The starting design is a nanobody of 114 residues, set against a PH domain-containing protein from Pseudonocardiaceae.

Target sequence: MRPDLEQRLAVIPRRLRARHGDDARRLDLMLAPDERVRAVTAGPLLGQGNALVVVTDRRILGAGPGWTTSVPYGQLSGVVADRRLVLLSTVTIHAAGRVWALRSPRQAADEFVAAVRQAAGLASPV

Starting nanobody: QVQLVESGGGLVQAGGSLRLSCAASGSISSDDIMGWYRQAPGKQRELVAAINGGGRIVYADSVKGRFTLSRDNAKNTVYLQMNSLKPEDTAVYYCNVDSQGPYWGQGTQVTVSS

Backbone model:
Amino acid sequence: MRPDLEQRLAVIPRRLRARHGDDARRLDLMLAPDERVRAVTAGPLLGQGNALVVVTDRRILGAGPGWTTSVPYGQLSGVVADRRLVLLSTVTIHAAGRVWALRSPRQAADEFVAAVRQAAGLASPV
Amino acid sequence: QVQLVESGGGLVQAGGSLRLSCAASGSISSDDIMGWYRQAPGKQRELVAAINGGGRIVYADSVKGRFTLSRDNAKNTVYLQMNSLKPEDTAVYYCNVDSQGPYWGQGTQVTVSS
């Protein structure tokens, strides 16, 4: 497993990390050699079950039981975190006319949203 | 759209071998990941093996050393060679493409008897 993904996975709770081992392996196969992982979170995804979600310098990747998805930043129209509970947030992702809602630990959700905004919003042409 | 057709399932004695095939039709890029999952009754669907367009492969720990995944990019086909089969390998095996939007085959039954 590539070091940047492994390093980011180490910061999520061990139970979540163990649950998503297969998801992480498949996301590792999706990552290009020069693609960099910026943030990781995990939790229930509305209508899909438990998911591992990764922010890279190019896209948002998601994986769960039996599925993966890739959302390039060109398809992204919005990302927000909504603090409904003391320790949990709902991360809502708007892309390509679809809405994805992920329940995530609050700190991981904040870091995830910040990383997406930095990569997508600050991915200005330089 | 991608259509996936599995073949090669069946009934086999423990210690035996089977080879599964999955042919993909439609638009498949070299970046797409193809692979196999399985689902035993009462269990969640779990990864068996996946391969990317560059030939990197991952296996579930439970099948490593017994199963071999290969890919023919010219035919958009993946093969799963299953050796030293155990009763615990009994499941419906599903071909998958892990591109945007999940694409699944209809599944092929593998039954390993004692």

Every structure and binding effect described here is computed, and none has been measured. Residues are numbered sequentially along each chain, not by an antibody scheme, and all replacements are in the binder.

The nanobody lies across a helix and a neighboring strand of the target. On the helix, binder Ile33 packs on Leu29 and Met30, Leu47 on Asp22 and Arg26, and Val58 on Arg25 and Leu29. Binder Arg56 and Asp61 form salt bridges with target Asp28 and Arg25, respectively, while binder Tyr37 and Asp98 both engage target Arg26. CDR3 and framework Trp104 cover the target's Gly66, Trp67 and Thr68, where a loop leads into the strand. This is the first working design, against which a mutant is judged until another displaces it.

The first mutant combines N96S and P102Y in CDR3, where Asn96 grazes target Gly66 and Pro102 packs on target Trp67. With both present, the binder's hold is predicted to loosen greatly. No reliable pose emerges. A bulky tyrosine may not fit where the compact proline sits, but the two replacements cannot be separated.

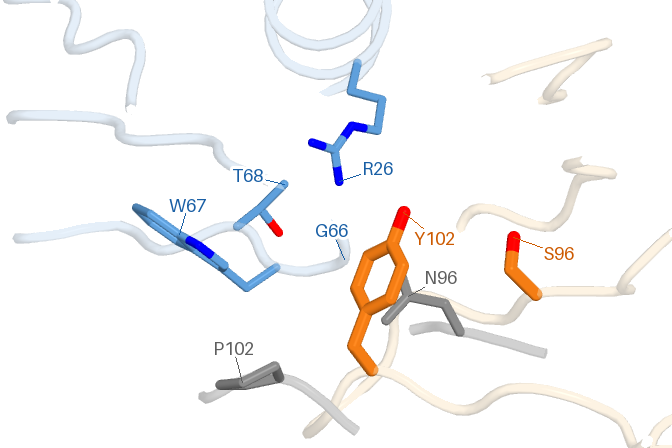
P102Y and N96S near target Gly66 and Trp67, with old side chains in gray, new ones in orange and target residues in blue. The close-ups each come from a single predicted structure, whose polar contacts are dashed; only those that persist from model to model count as bonds in the text.

D98Y and Q100G also fall in CDR3. Asp98 forms a salt bridge with target Arg26 and packs on Thr68, while Gln100 has no steady partner. From what the model says, the pair likely diminishes binding severely. The mutant finds no dependable placement, perhaps because tyrosine cannot balance the arginine's charge and glycine makes the loop floppier.

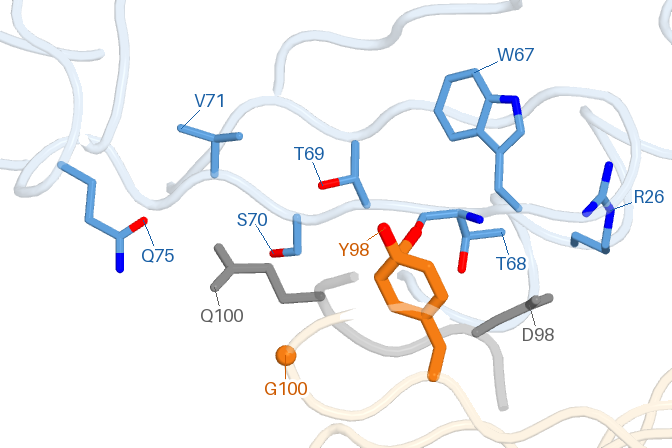
D98Y and Q100G beside target Arg26, Trp67 and Thr68.

D98N replaces the same salt-bridging aspartate, together with S99T at a serine that brushes target Thr68. These replacements are predicted to disfavor binding, and the pose is again uncertain. Asparagine keeps roughly the shape of aspartate without its charge, which suggests that the charge matters, although Thr99 may contribute.

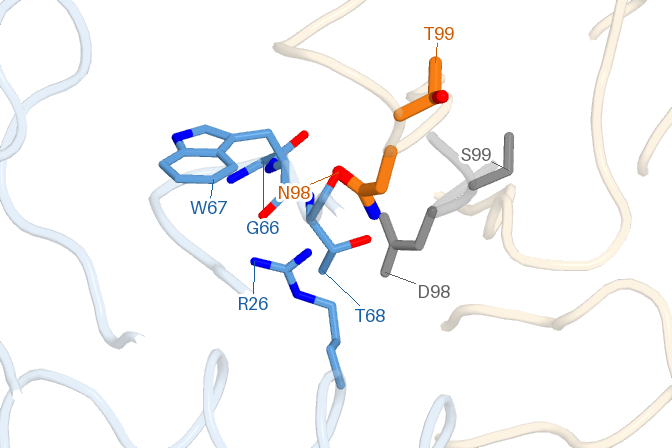
D98N and S99T with target Arg26 and Thr68.

The next mutant pairs D31T, at a CDR1 residue with no steady contact, with D98E at the partner of target Arg26. If these are introduced, the computed verdict is improvement. Thr31 stays out of contact. Glu98 keeps the salt bridge, packs on target Arg26, Gly66 and Trp67, and makes a backbone hydrogen bond with Thr68. Binder Tyr37 gains a hydrogen bond to the Gly66 backbone, and binder Ala50 packs on Arg26. Glutamate's extra methylene plausibly lets it serve both helix and strand. Both replacements enter the working design.

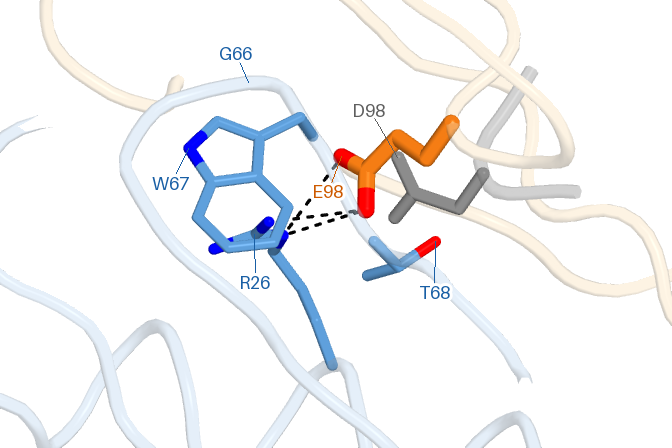
D98E among target Arg26, Gly66, Trp67 and Thr68.

I57T changes a CDR2 residue that skims target Leu29, and Q100Y changes the unengaged CDR3 glutamine. The model flags a possible affinity gain. Thr57 still only skims Leu29, and Tyr100 just reaches target Thr68, so the contacts do little to explain the result. Both are carried forward.

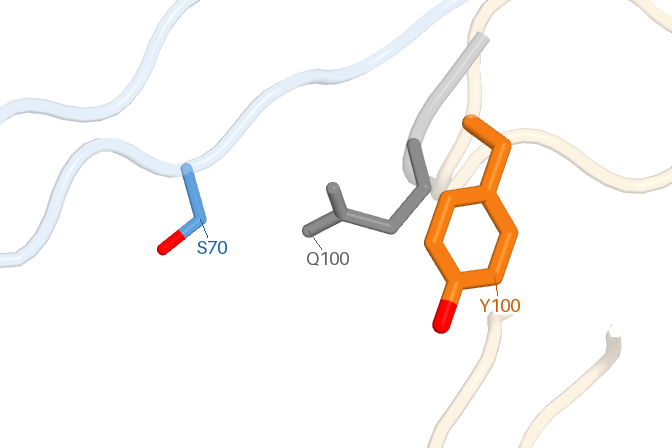
Q100Y near target Ser70.

D32N removes a charge from a CDR1 position with no steady contact, and I51V shortens a CDR2 residue at the fringe of target Leu29. The computed call is favorable. Neither new residue gains a contact, but binder Ile33 now packs on target Arg26, Asn96 packs on Gly66, and Glu98 hydrogen-bonds to Thr68. The effect may be an indirect settling of the loops.

This becomes the working design. In its model, binder Tyr100 lies against target Gln48, Thr69 and Arg98 and makes a backbone hydrogen bond with Gln48. The backbones of binder Ser99 and Tyr100 both pair with that of target Thr68.

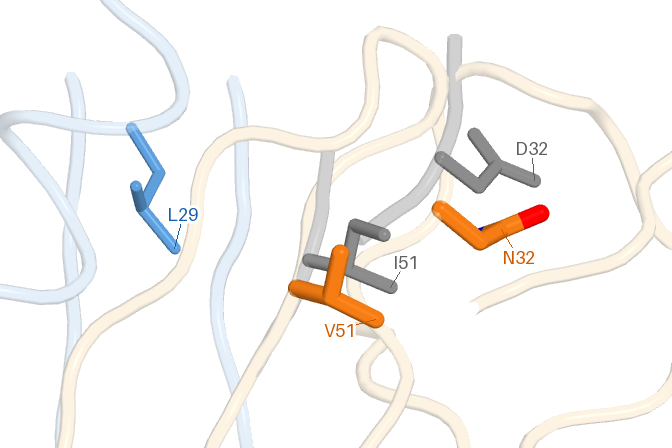
I51V and D32N, shown with target Leu29.

I33V trims the side chain that covers target Arg26, Leu29 and Met30, while Y100S removes the ring lying on Gln48, Thr69 and Arg98. With these in place, the hold is expected to loosen. Val33 reaches only Leu29, and Ser100 keeps the backbone hydrogen bonds but loses the packing. Less buried surface at either site could account for the decline.

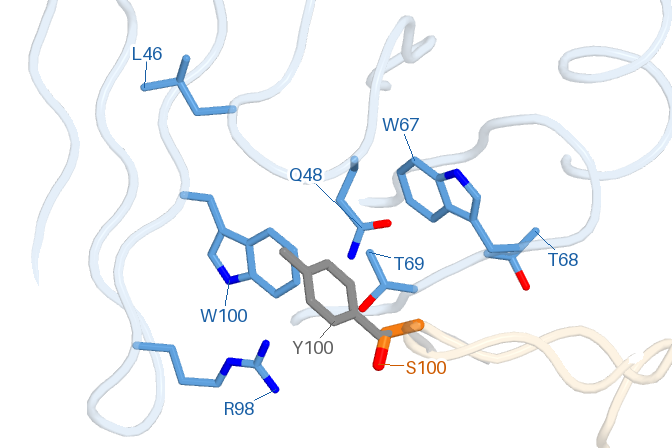
Y100S facing target Gln48, Thr68, Thr69 and Arg98.

I33G removes the same helix-facing side chain entirely, and S99N alters a residue whose backbone pairs with target Thr68. According to the model, binding likely falls steeply. There is no trustworthy pose to inspect, but glycine would leave target Leu29 and Met30 less covered, consistent with the valine mutant.

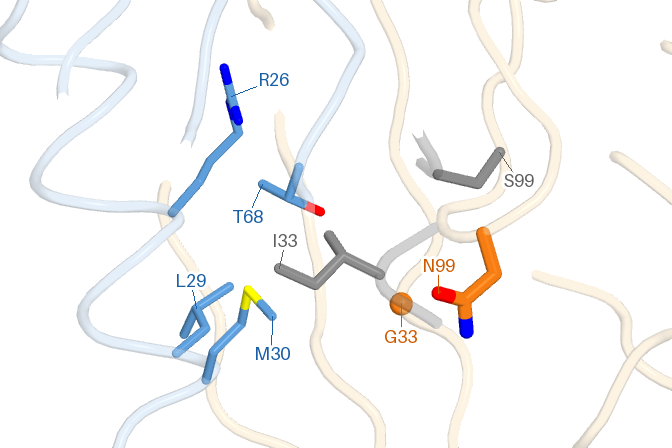
S99N and I33G laid onto the working design's pose, near target Arg26, Leu29, Met30 and Thr68.

In CDR2, V51L enlarges a residue that hardly meets target Leu29, and N52K replaces an asparagine hydrogen-bonded to the Leu29 backbone. The pair is predicted to disfavor binding strongly, with no settled pose. Lysine may be too long to preserve that bond, and it brings positive charge toward an arginine-rich helix.

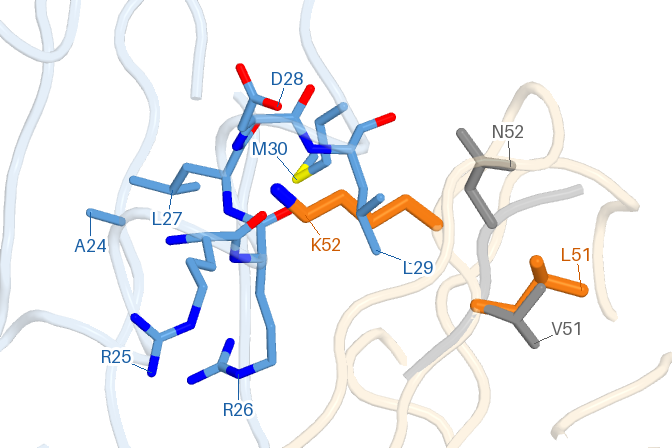
N52K and V51L laid onto the working design's pose, beside target residues Ala24 through Met30.

V97M changes a residue in slight contact with target Gly66, and Y100W swaps the ring resting on Gln48, Thr69 and Arg98. The computed verdict is essentially no change. Met97 remains peripheral. The new tryptophan keeps tyrosine's contacts and adds target Leu45, Trp67 and the target's own Trp100, but binder Ser99 loses its backbone bond to Thr68. Gain and loss may cancel, and the working design stays.

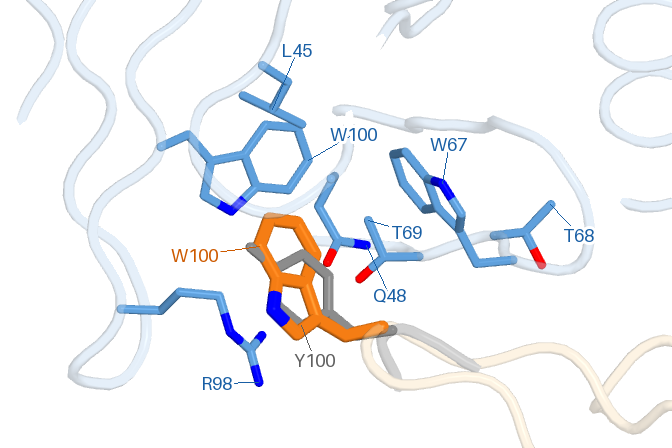
Y100W with target Leu45, Gln48, Trp67, Thr69, Arg98 and Trp100.

V51I restores the original residue at the edge of target Leu29, while Y100F takes the hydroxyl off the same ring. The prediction points to little or no effect on affinity. Ile51 still only grazes Leu29. Phe100 picks up target Leu45, Trp67 and Trp100 but gives up Arg98, and binder Ser99 again loses its backbone bond. The hydroxyl seems dispensable, though neither replacement is adopted.

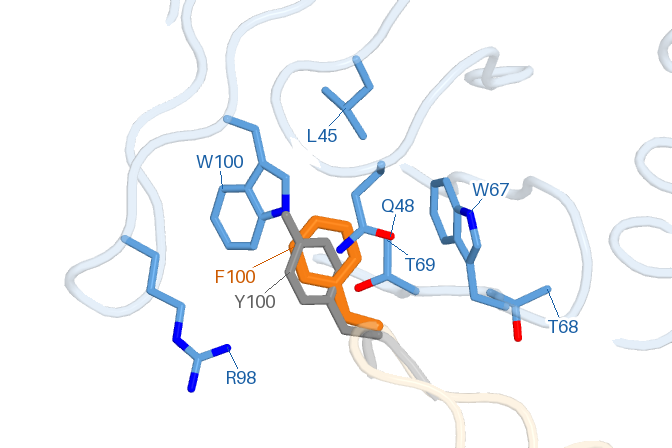
Y100F with target Leu45, Gln48, Trp67, Thr69 and Trp100.

I33P and Y100H replace the isoleucine on the target helix and the tyrosine on target Gln48, Thr69 and Arg98. The computed call is strongly unfavorable, and no convincing complex forms. Proline could distort CDR1, while histidine offers a smaller, more polar ring. Either might be responsible.

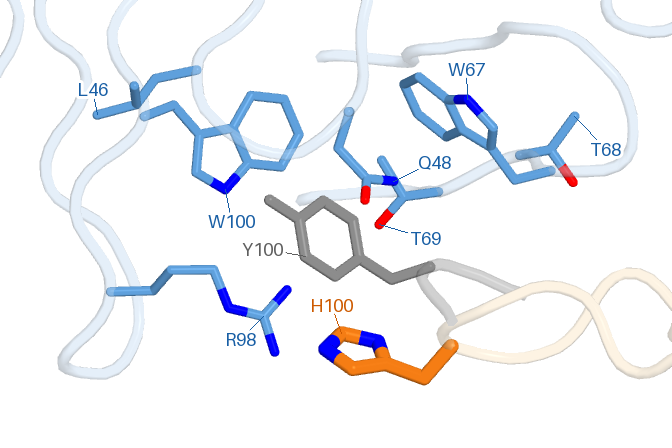
Y100H laid onto the working design's pose, near target Gln48, Trp67, Thr69 and Arg98.

A50E alters a small CDR2 residue packed on target Arg26, and P102Y alters the proline now covering Gly66 and Trp67. Provided both are present, the modelled hold weakens sharply, leaving no reliable pose. An acid beside arginine sounds attractive, but binder Glu98 already pairs with Arg26 and there may be no room for another. P102Y could also explain the loss by itself.

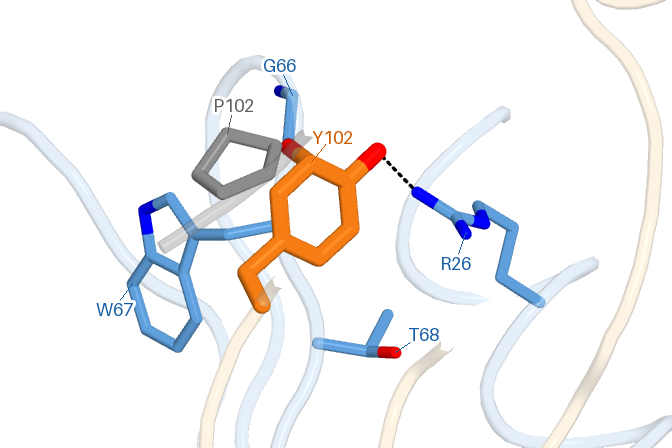
P102Y beside target Gly66, Trp67 and Thr68.

N52D and Y100D place acids at the hydrogen bond to target Leu29 and at the ring position near target Arg98. The model suggests much weaker binding. Asp100 forms a salt bridge with Arg98 but loses tyrosine's packing and backbone bonds. Asp52, which lacks the amide donor, loses its bond to Leu29. Binder Arg56 shifts from target Asp28 to the Leu29 backbone, and binder Ile33 leaves Arg26. The new salt bridge apparently cannot repay these losses.

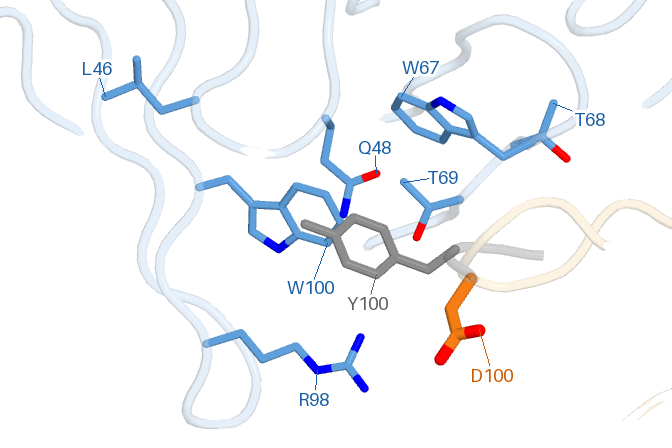
Y100D among target Gln48, Thr68, Thr69 and Arg98.

T57I reverses an earlier replacement at the margin of target Leu29, and P102I replaces the proline on Gly66 and Trp67. Together they are predicted to disfavor binding heavily, and the pose is unresolved. Earlier designs docked with Ile57, so suspicion falls on the loss of proline, whose ring may help shape CDR3.

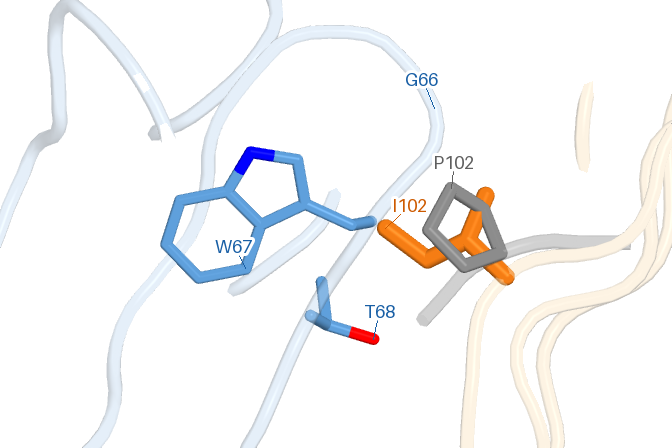
P102I laid onto the working design's pose, next to target Gly66, Trp67 and Thr68.

N96Y replaces an asparagine that packs on target Gly66 and hydrogen-bonds to its backbone, while Y100T removes the ring from Gln48, Thr69 and Arg98. The computed verdict is severe impairment, without a credible pose. Tyrosine may crowd the close approach to Gly66, and threonine probably covers too little at position 100.

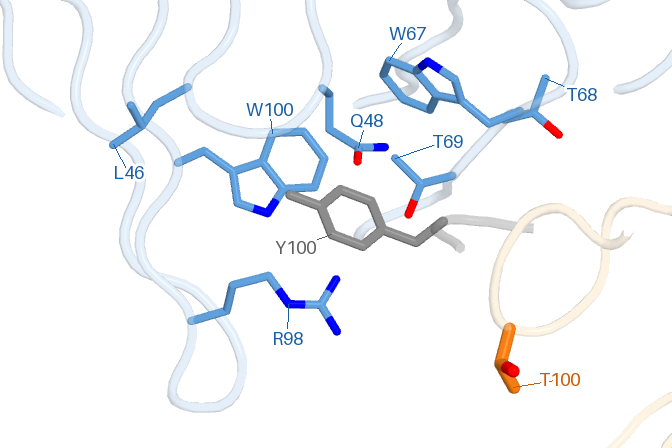
Y100T laid onto the working design's pose, near target Gln48, Thr69 and Arg98.

E98P replaces the glutamate that links target Arg26 to the strand, and Y100Q returns the packed tyrosine to glutamine. The model flags a possible large loss of affinity. Pro98 packs on target Trp67 and Thr68 and pairs with the Thr68 backbone, but the salt bridge is gone, and Gln100 makes no steady contact. Binder Tyr37 leaves Gly66, Ala50 leaves Arg26, and Leu47 gains contacts on the helix. The binder seems to shift once both CDR3 anchors are removed.

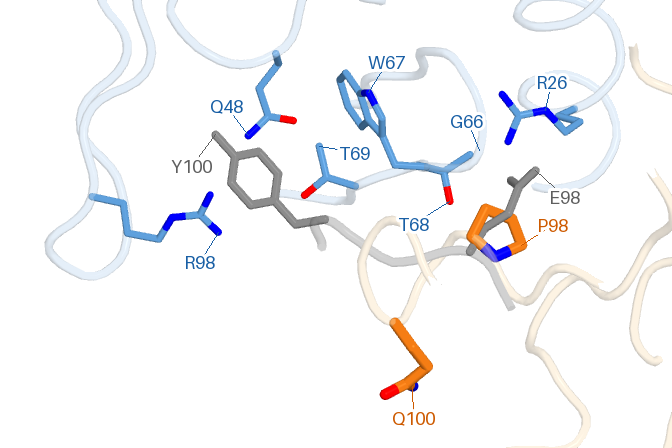
E98P and Y100Q with target Arg26, Gln48, Trp67, Thr68 and Arg98.

The best design overall carries D31T, D32N, I51V, I57T, D98E and Q100Y. It is predicted to bind far better than the start, with moderate confidence in its interface.

Final nanobody: QVQLVESGGGLVQAGGSLRLSCAASGSISSTNIMGWYRQAPGKQRELVAAVNGGGRTVYADSVKGRFTLSRDNAKNTVYLQMNSLKPEDTAVYYCNVESYGPYWGQGTQVTVSS

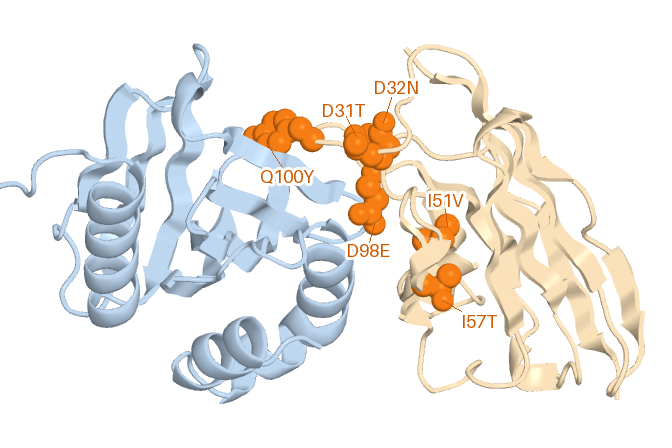
The final complex, with the target in pale blue, the binder in pale orange and side chains that differ from the start as orange spheres.

On the target helix, the predictions favor an acid at binder position 98 to meet Arg26, preferably glutamate, with Tyr37 and a small Ala50 alongside. They favor hydrophobic cover from binder Ile33, Leu47 and Val58, a hydrogen-bond donor such as Asn52 for the Leu29 backbone, and Arg56 opposite target Asp28.

Along the target's loop and strand, they favor compact Asn96 and Pro102 against Gly66 and Trp67, backbone pairing with Thr68, and a large aromatic at binder position 100, where tyrosine, phenylalanine and tryptophan fare similarly. They argue against removing the charge at 98, shrinking 33, putting a small or polar residue at 100, adding charge at 50 or 52, and replacing Asn96 or Pro102. Because replacements always came in pairs, each of these preferences is an inference, firmest where several mutants agree.